# Mutating a helical minibinder against the thioesterase YigI

The starting design is an 86-residue minibinder that lays its first two helices across the β-strands and an adjoining loop of its target, the medium/long-chain acyl-CoA thioesterase YigI from Pseudomonadota.

Target sequence: MSVSIPAGFTALHLRPNPYIEACGPLYGRLDAGQLVLGLRVEHRHCNPGGTCHGGMLTTLADMLLVLGATLQAGDTRYMLTVNLNCDFIGPAAHGSWLEGRLQVLRRTRSLVFCQGAITADGALVLRLNGIAKPSGEPDPSFSPARLMGGAAQP

Starting binder sequence: MSFDKESEEEQSDYVIQSQIYQMLDVLEDRARTSNNIEPLEEMLEIVEDFIEFLSDLDDPEAKELYERLSEIEKFLEEKIEERKRR

Modelled complex:
């Protein structure tokens, strides 16, 4: 009995990341150029009470911050998390579909200020605010198309 | 018209001010305890960006944050300069 992935989502093509590979797969789609990050809550993500572990929600929130900032601020450098605050609003039951959305509030010379939310089957479960810092050299091959499984453009 | 857009910008400024406020004690502590130039310079970049953001705001809370961050900026600049002379 497999649980389907909502239409339009594809498994993300991430740089090698053993931690995220153990948590994933993560899914994504674009909505008017904005990232929508997805995850199906499976048994391995759950605490003993049968809902998604708060630490797993925080992992998804961190990925939302760094991927969303990269895509939506238009910076292909690696994003470091400077600050991440999460408010846990409600439970995410086993089997629910998580969706994360990020809003870039401001881009300064060296920082990207963000807020966002994660829903479980449409109900709010986490609100975040965070600050990302681009670091290192730009990588032009890192793009929305590449992240969603498309070929990189020169 | 642009009413919703102005409301969203005000909410964004408040969120950013709150983020900056939440980081002040950590930045002060890390500035005191870090001894290597690279981490100190990274902190200075962050502090300068916070100051830049706050300088455009005209409210008492933003001015208080600006003043605290300016003190942290001065401390970091002096500490970095001291370390470079060694």
């Amino acid at each position: 009995m497999s649980v389907s992935i909502p239409a339009g989502f594809t498994a993300l093509h991430l740089r090698p990341n053993p931690y995220i590979e153990a948590c994933g797969p993560l899914y994504g789609r674009l909505d008017a150029g904005q990232l929508v990050l997805g995850l199906r809550v499976e048994h391995r993500h759950c605490n003993p009470g049968g809902t998604c572990h708060g630490g797993m929600l925080t992992t998804l929130a961190d990925m939302l911050l760094v991927l969303g900032a990269t895509l939506q601020a238009g910076d292909t450098r690696y994003m470091l998390t400077v600050n991440l605050n999460c408010d846990f609003i409600g439970p995410a039951a086993h089997g629910s579909w998580l969706e994360g959305r990020l809003q870039v509030l401001r881009r300064t010379r060296s920082l990207v200020f963000c807020q966002g939310a994660i829903t479980a089957d449409g109900a709010l479960v986490l609100r975040l605010n965070g600050i990302a810092k681009p670091s290192g050299e730009p990588d032009p091959s890192f793009s929305p198309a590449r992240l969603m499984g498309g070929a990189a453009q020169p | 018209m642009s009413f919703d857009k102005e409301s969203e910008e005000e909410q964004s400024d408040y969120v950013i001010q709150s983020q900056i406020y939440q980081m002040l004690d950590v930045l002060e502590d890390r500035a005191r305890t870090s001894n290597n130039i690279e981490p100190l310079e990274e902190m200075l970049e962050i502090v300068e960006d916070f100051i830049e953001f706050l300088s455009d705001l005209d409210d008492p809370e933003a001015k208080e944050l600006y003043e605290r961050l300016s003190e942290i900026e001065k401390f970091l600049e002096e500490k970095i300069e001291e370390r470079k002379r060694r």

All structures and effects on binding here are computed estimates, not measurements.

On binder helix 1, Ser12, Val15 and Ile16 gather around target Leu105, and Asp13 pairs with target Arg106. Further along, Gln19 lies against target Asn129 and Ile131, and Met23 against target Val82 and Asn83. On helix 2, Ile46 and Phe50 cover a nonpolar patch formed by target Val82, Leu111, Phe113 and Ile131, while Asp49 meets the target loop of Thr108, Arg109 and Ser110.

Every mutation is in the binder. Each mutant is built on the running best, initially the starting design, and its mutations carry forward only if it ranks higher.

## Glu45Lys

If Glu45Lys is tested, it should come out behind the running best. Glu45, on helix 2, forms a salt bridge with target Lys133, whereas lysine only grazes target Ser110. Binder Asp49 also loses its hydrogen bond to the backbone of target Arg109. Replacing a charge pair with like charges probably explains the decline.

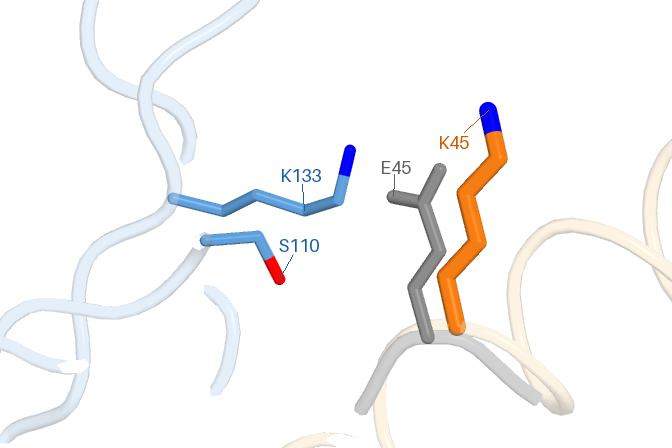
Glu45Lys, with the old side chain in gray, the new one in orange, and target Ser110 and Lys133 in blue. Dashes in these pictures mark polar contacts in a single prediction; only those that persist from model to model count as bonds in the text.

## Ser12Ala + Asp13Asn + Arg86Gln

With Ser12Ala + Asp13Asn + Arg86Gln, the binder likely ranks alongside the running best. Alanine rests on target Leu105 as serine does, and binder position 86 makes no lasting contact either way. Asn13 gives up the salt bridge to target Arg106, which suggests that this pair is dispensable.

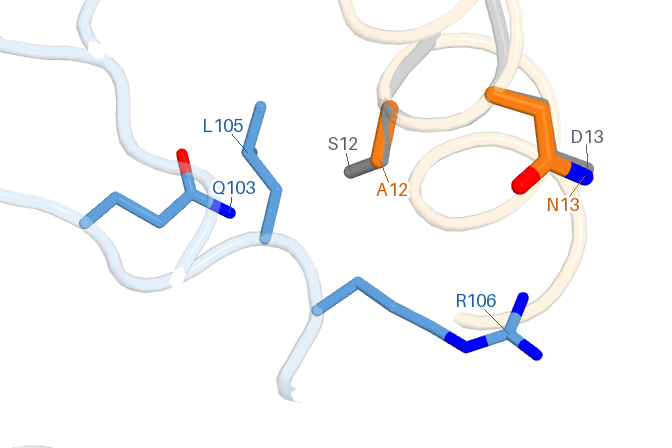
Ser12Ala and Asp13Asn beside target Gln103, Leu105 and Arg106.

## Asp49Leu

Asp49Leu sends predicted binding sharply down. Aspartate hydrogen-bonds to target Thr108 and Ser110 and to the backbone of target Arg109, Ser110 and Leu111. Leucine is similarly branched, but its side chain cannot accept hydrogen bonds. That is probably why the mutant cannot be placed reliably on the target.

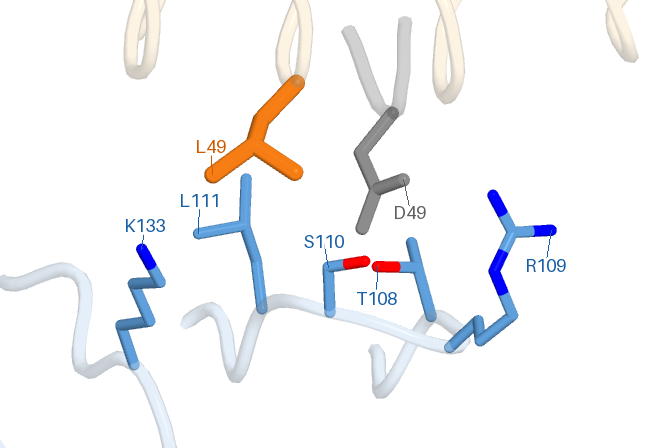
Asp49Leu with target Thr108, Arg109, Ser110 and Leu111.

## Met23Ala + Asp49Asn

For Met23Ala + Asp49Asn, predicted binding to the target is lower. Alanine loses methionine's contacts with target Val82 and Asn83. Asn49 keeps most of the loop hydrogen bonds but drops the one to the backbone of target Leu111. New bonds from binder Gln19 to the backbone of target Cys114 and from binder Glu45 to target Ser110 do not compensate. Either mutation could be responsible.

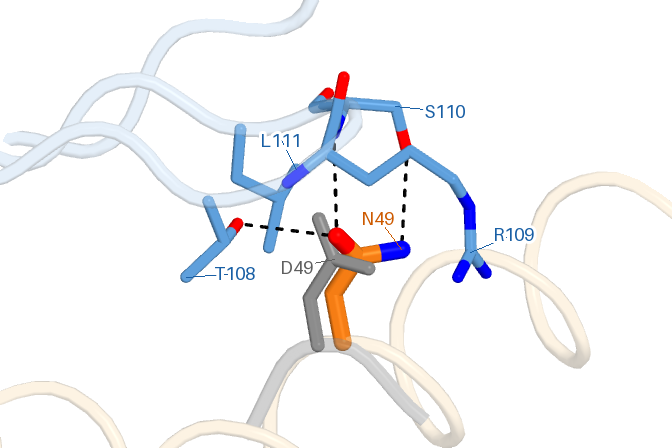
Asp49Asn among target Thr108, Arg109, Ser110 and Leu111.

## Val15Asp + Ile46Thr + Phe53Ser

Against the target, Val15Asp + Ile46Thr + Phe53Ser is expected to make a far worse binder. In the running best, Val15 touches target Leu105, Ile46 touches target Val82 and Leu111, and Phe53 leans on target Arg106. With all three made polar, no dependable binding arrangement emerges. Lost hydrophobic packing is a likely cause, though each mutation's share is unknown.

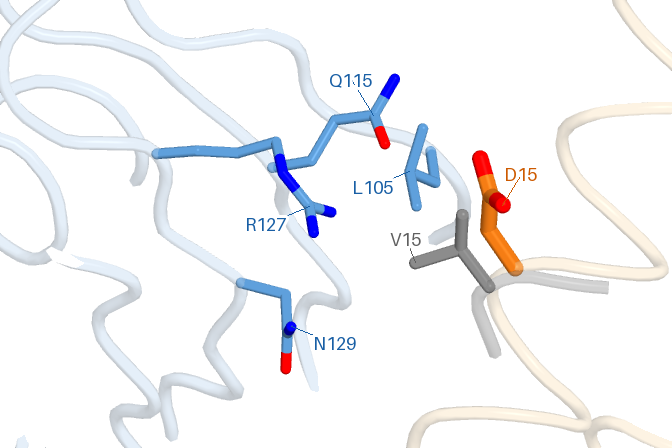
Val15Asp near target Leu105, Gln115, Arg127 and Asn129.

## Phe53Val

The Phe53Val mutant is classed by prediction as affinity-neutral. The smaller side chain on helix 2 trades contact with target Arg106 for target Thr108 and Phe113. Binder Ile20 also reaches target Phe113, and binder Gln19 bonds to the backbone of target Cys114, but binder Asp49 loses its bonds to the backbone of target Arg109 and Leu111. Gains and losses appear to cancel, and the starting design remains the running best.

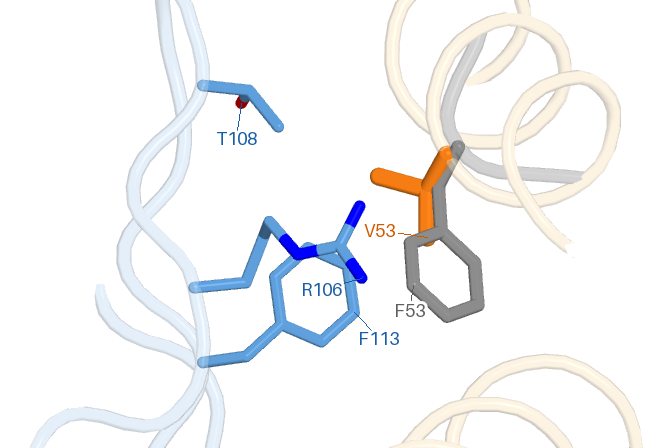
Phe53Val with target Arg106, Thr108 and Phe113.

## Gln22Arg + Glu42Phe

If Gln22Arg + Glu42Phe is tested, it should come out ahead of the running best. Glu42, on helix 2, has no stable partner on the target, but phenylalanine settles against target Leu80 and Lys133. On helix 1, Arg22 merely brushes target Asn85, to which glutamine hydrogen-bonds. Binder Glu45 and Glu52 gain packing against target Lys133 and Thr108, respectively.

An aromatic ring suits a leucine and the hydrocarbon stem of a lysine, so the added packing is a plausible explanation, although neither mutation is tested alone. Both carry forward.

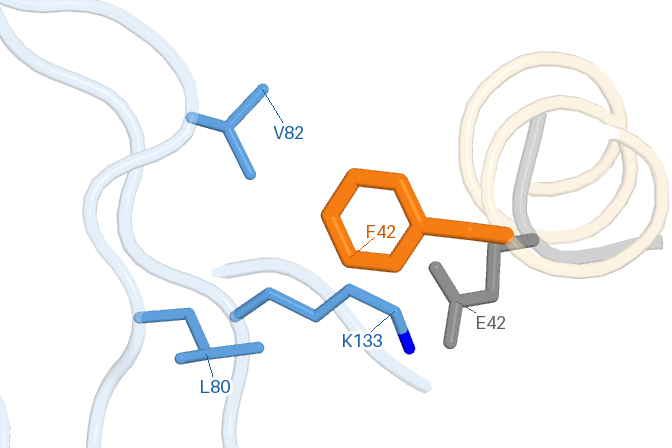
Glu42Phe beside target Leu80, Val82 and Lys133.

## Gln19Asn + Glu48Tyr

With Gln19Asn + Glu48Tyr, the binder likely ranks below the running best. Asparagine, one carbon shorter than glutamine, still touches target Ile131 but loses target Asn129 and the hydrogen bond to the backbone of target Gly130. On helix 2, Glu48 forms a salt bridge with target Arg109, while tyrosine finds no lasting contact. Shorter reach, lost charge or both may matter.

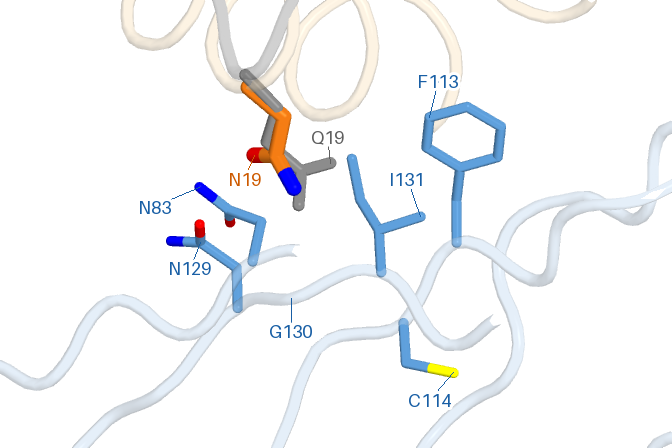
Gln19Asn with target residues including Asn129, Gly130 and Ile131.

## Phe53Asp

Phe53Asp brings predicted binding down. Aspartate replaces the ring's packing on target Arg106 with a salt bridge and also touches target Thr108. However, binder Asp49 loses its bond to the backbone of target Arg109, and binder Glu52 loses contact with target Thr108. Since valine is tolerated here, nonpolar contact seems worth more than an added charge pair.

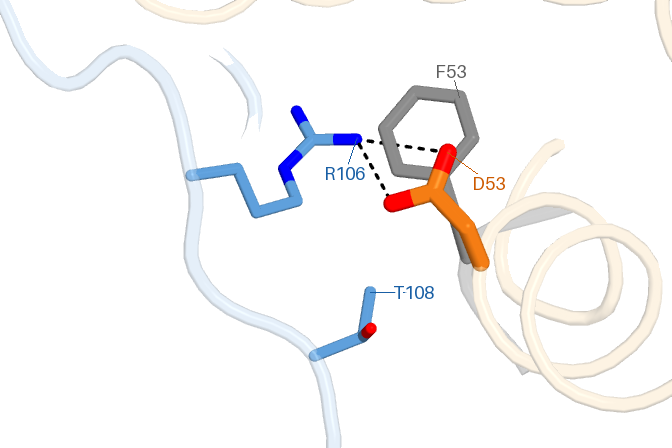
Phe53Asp next to target Arg106 and Thr108.

## Arg22Leu + Glu52Lys

For Arg22Leu + Glu52Lys, modelled binding to the target is lower. Leucine, like arginine, only skims target Asn85. The clearer change is on helix 2, where Glu52 rests on target Thr108 and pairs with target Arg109, and lysine does neither. Charge reversal beside that arginine is a plausible cause, though it is not isolated.

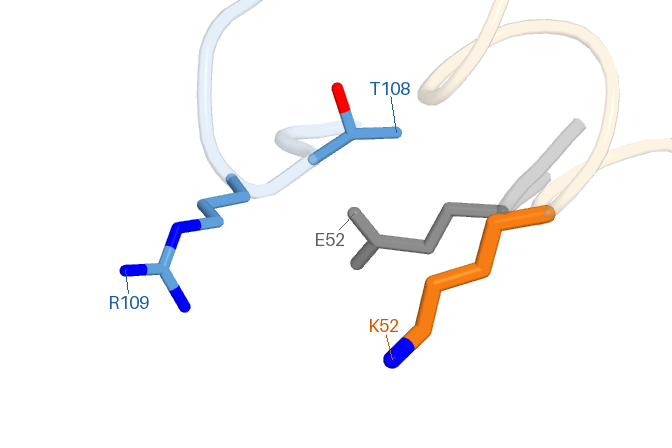
Glu52Lys near target Thr108 and Arg109.

## Gln19Ile

Against the target, Gln19Ile is predicted to make a better binder. Isoleucine gives up the hydrogen bond to the backbone of target Gly130 and instead packs along target Asn129, Gly130 and Ile131. Binder Arg22 gains a hydrogen bond to target Asn129, while binder Met23 slips off target Val82.

A branched hydrocarbon may cover this strand without the cost of stripping water from an amide. Gln19Ile joins Gln22Arg and Glu42Phe in the running best.

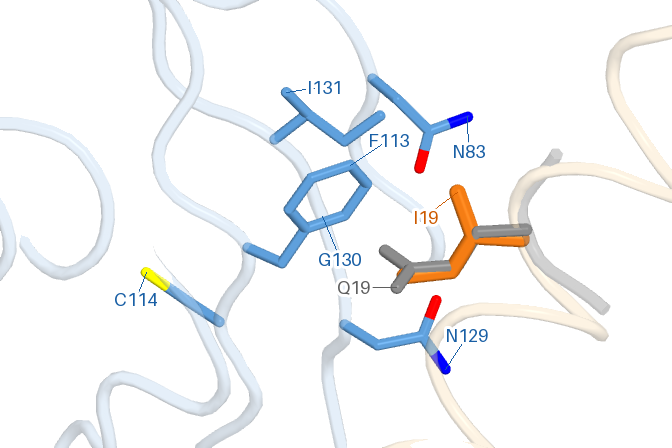
Gln19Ile with target residues including Asn83, Asn129, Gly130 and Ile131.

## Asp56Glu + Arg68Glu + Glu71Ala

The Asp56Glu + Arg68Glu + Glu71Ala mutant is computed to be affinity-neutral. On helix 2, the longer Glu56 makes a salt bridge to target Arg106 that aspartate lacks here, but binder Asp13 loses its own. The arginine seems simply to change partners. Binder positions 68 and 71, on helix 3, engage the target neither before nor after.

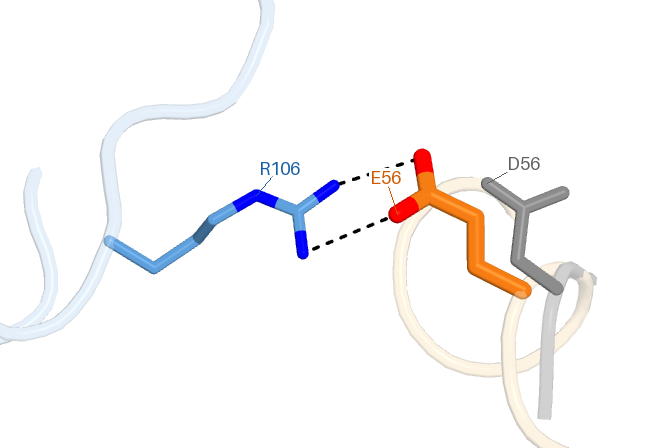
Asp56Glu beside target Arg106.

## Ile16Phe + Glu45Leu

If Ile16Phe + Glu45Leu is tested, it should come out far behind the running best. Ile16 fits among target Leu105, Arg106 and Phe113, and Glu45 pairs with target Lys133. The mutant has no convincing docked position. The ring may crowd a snug site, and leucine cannot make the salt bridge, but these effects cannot be separated.

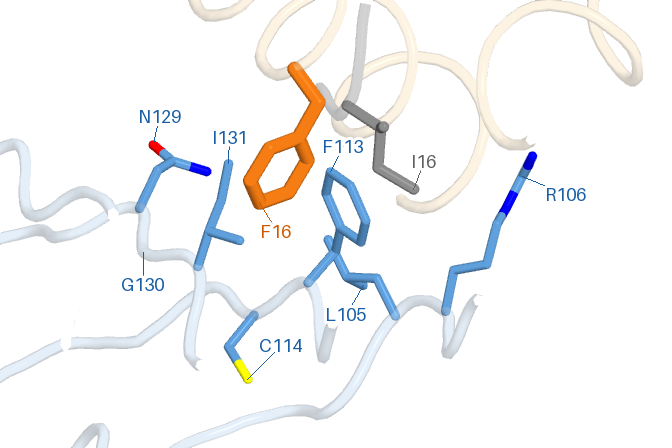
Ile16Phe with target residues including Leu105, Arg106 and Phe113.

## Asp49Lys

With Asp49Lys, the binder likely ranks far below the running best. A short hydrogen-bond acceptor at the target loop becomes a long, positive donor near target Arg109, and the binder's placement becomes uncertain. Together with Asp49Leu, this suggests that the loop needs a compact acceptor.

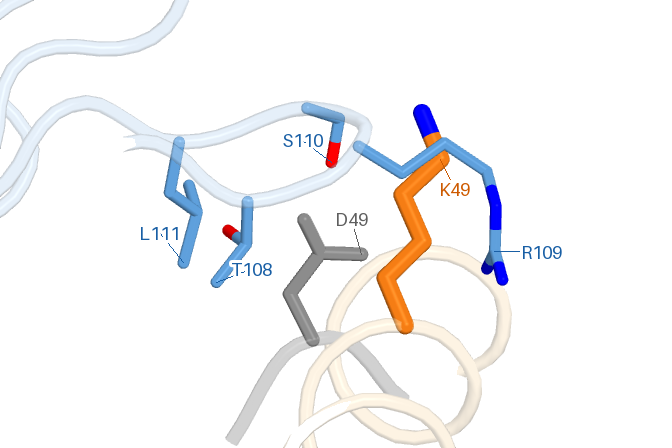
Asp49Lys laid onto the earlier design's pose, with target Thr108, Arg109, Ser110 and Leu111.

## Met23Thr

Met23Thr takes expected binding steeply down. Methionine lies against target Asn83, and threonine hydrogen-bonds to it instead. This modest exchange does not explain so large a drop. Threonine's shorter reach and weaker helix-forming tendency may contribute.

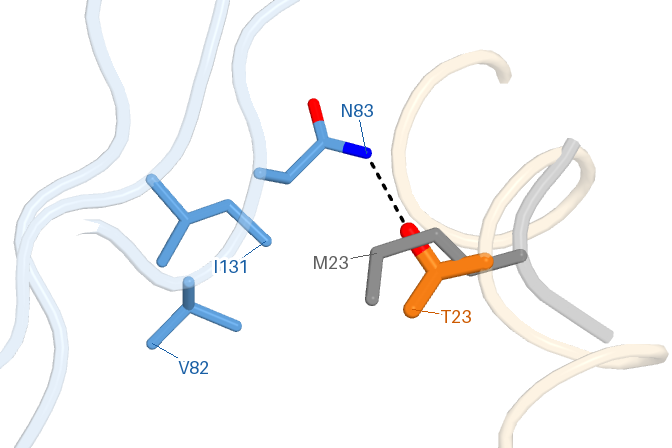
Met23Thr near target Val82, Asn83 and Ile131.

## Ile16Tyr + Met23Leu

For Ile16Tyr + Met23Leu, computed binding to the target is much lower. Ile16 contacts target Leu105, Arg106 and Phe113, and Met23 contacts target Asn83, but the mutant complex is too uncertain to assign new contacts. An aromatic at binder position 16 again accompanies a large loss. That hints at crowding, though each case includes a second mutation.

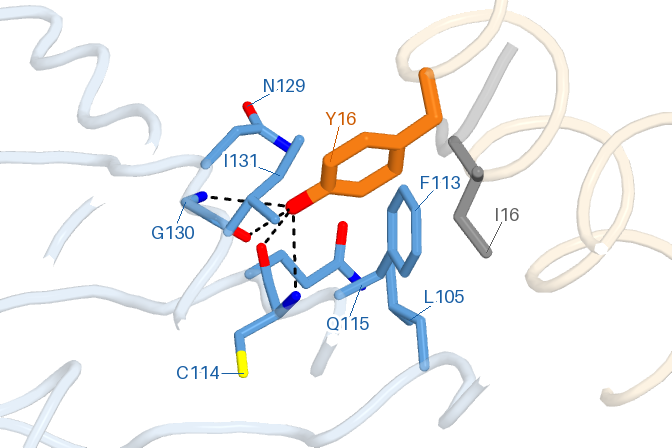
Ile16Tyr with target residues including Leu105, Phe113 and Gln115.

## Asp13Thr + Ile19Pro + Glu52Arg

The Asp13Thr + Ile19Pro + Glu52Arg mutant is predicted to be strongly affinity-reducing. It removes acidic partners of target Arg106 and Arg109, along with the isoleucine covering target Asn129 to Ile131, and no trustworthy complex results. Proline, lacking a backbone amide hydrogen, may also distort helix 1. Any of these changes could contribute.

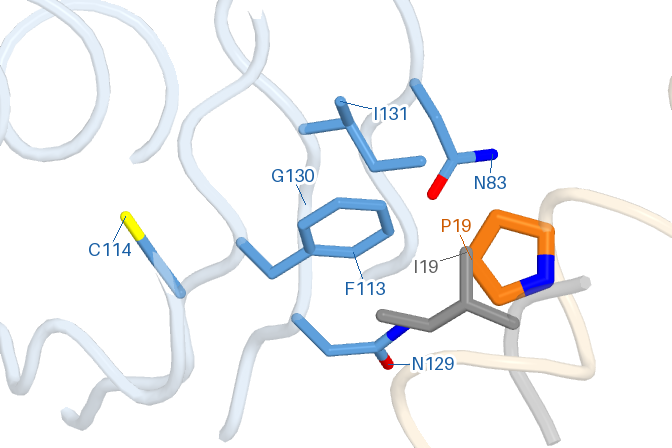
Ile19Pro with target residues including Asn129, Gly130 and Ile131.

## Glu9Gln + Ser12Lys + Phe53Val

If Glu9Gln + Ser12Lys + Phe53Val is tested, it should come out ahead of the running best. Binder position 9 still has no stable contact, Lys12 keeps serine's contact with target Leu105, and Val53 retains target Arg106 while adding target Phe113. Binder Val15 and Ile20 gain packing on target Asn129 and Phe113, respectively, and binder Arg22 hydrogen-bonds to target Asn85. Meanwhile, binder Asp13 loses its salt bridge, and binder Asp49 its packing and backbone bond with target Arg109.

Broader packing across the strands may outweigh these losses. Phe53Val alone is neutral in the starting design, so the gain cannot be assigned to it. All three mutations are kept.

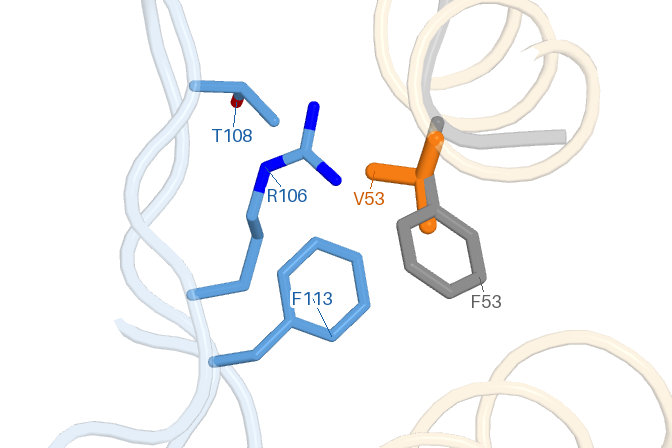
Phe53Val beside target Arg106, Thr108 and Phe113.

## The resulting design

The overall best is Glu9Gln + Ser12Lys + Gln19Ile + Gln22Arg + Glu42Phe + Phe53Val. It is predicted to bind far better than the starting design, and its interface is modelled with confidence.

Final binder sequence: MSFDKESEQEQKDYVIQSIIYRMLDVLEDRARTSNNIEPLEFMLEIVEDFIEVLSDLDDPEAKELYERLSEIEKFLEEKIEERKRR

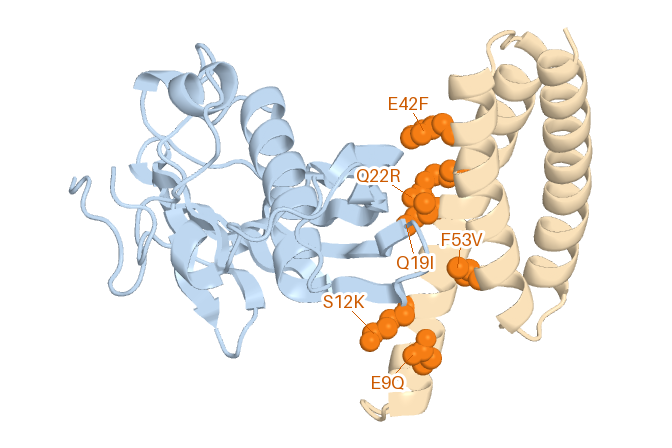
The whole final complex, with the target in pale blue, the binder in pale orange and the side chains that differ from the start as orange spheres.

## What YigI wants from a binder

The predictions favor a largely nonpolar face over the target's strands. Binder Val15, Ile16, Ile20, Ile46 and Phe50 cover target Val82, Leu105, Leu111, Phe113 and Ile131. Isoleucine is preferred to glutamine at binder position 19, and methionine strongly to threonine at 23. Position 53 accepts valine or phenylalanine. Binder Phe42 against target Lys133 and binder Arg22 beside target Asn85 and Asn129 are favored as a pair.

Beside this face, the predictions favor aspartate at binder position 49 to hydrogen-bond with the target loop, and glutamate at 45 to pair with target Lys133. Acids at binder positions 48 and 52 may also help, whereas the salt bridge from binder Asp13 appears optional.

They disfavor leucine or lysine at binder position 49, lysine at 45, threonine at 23 and aspartate at 53. On the weaker evidence of combined mutations, they also argue against aromatics at 16, asparagine or proline at 19, and polar replacements across the nonpolar face.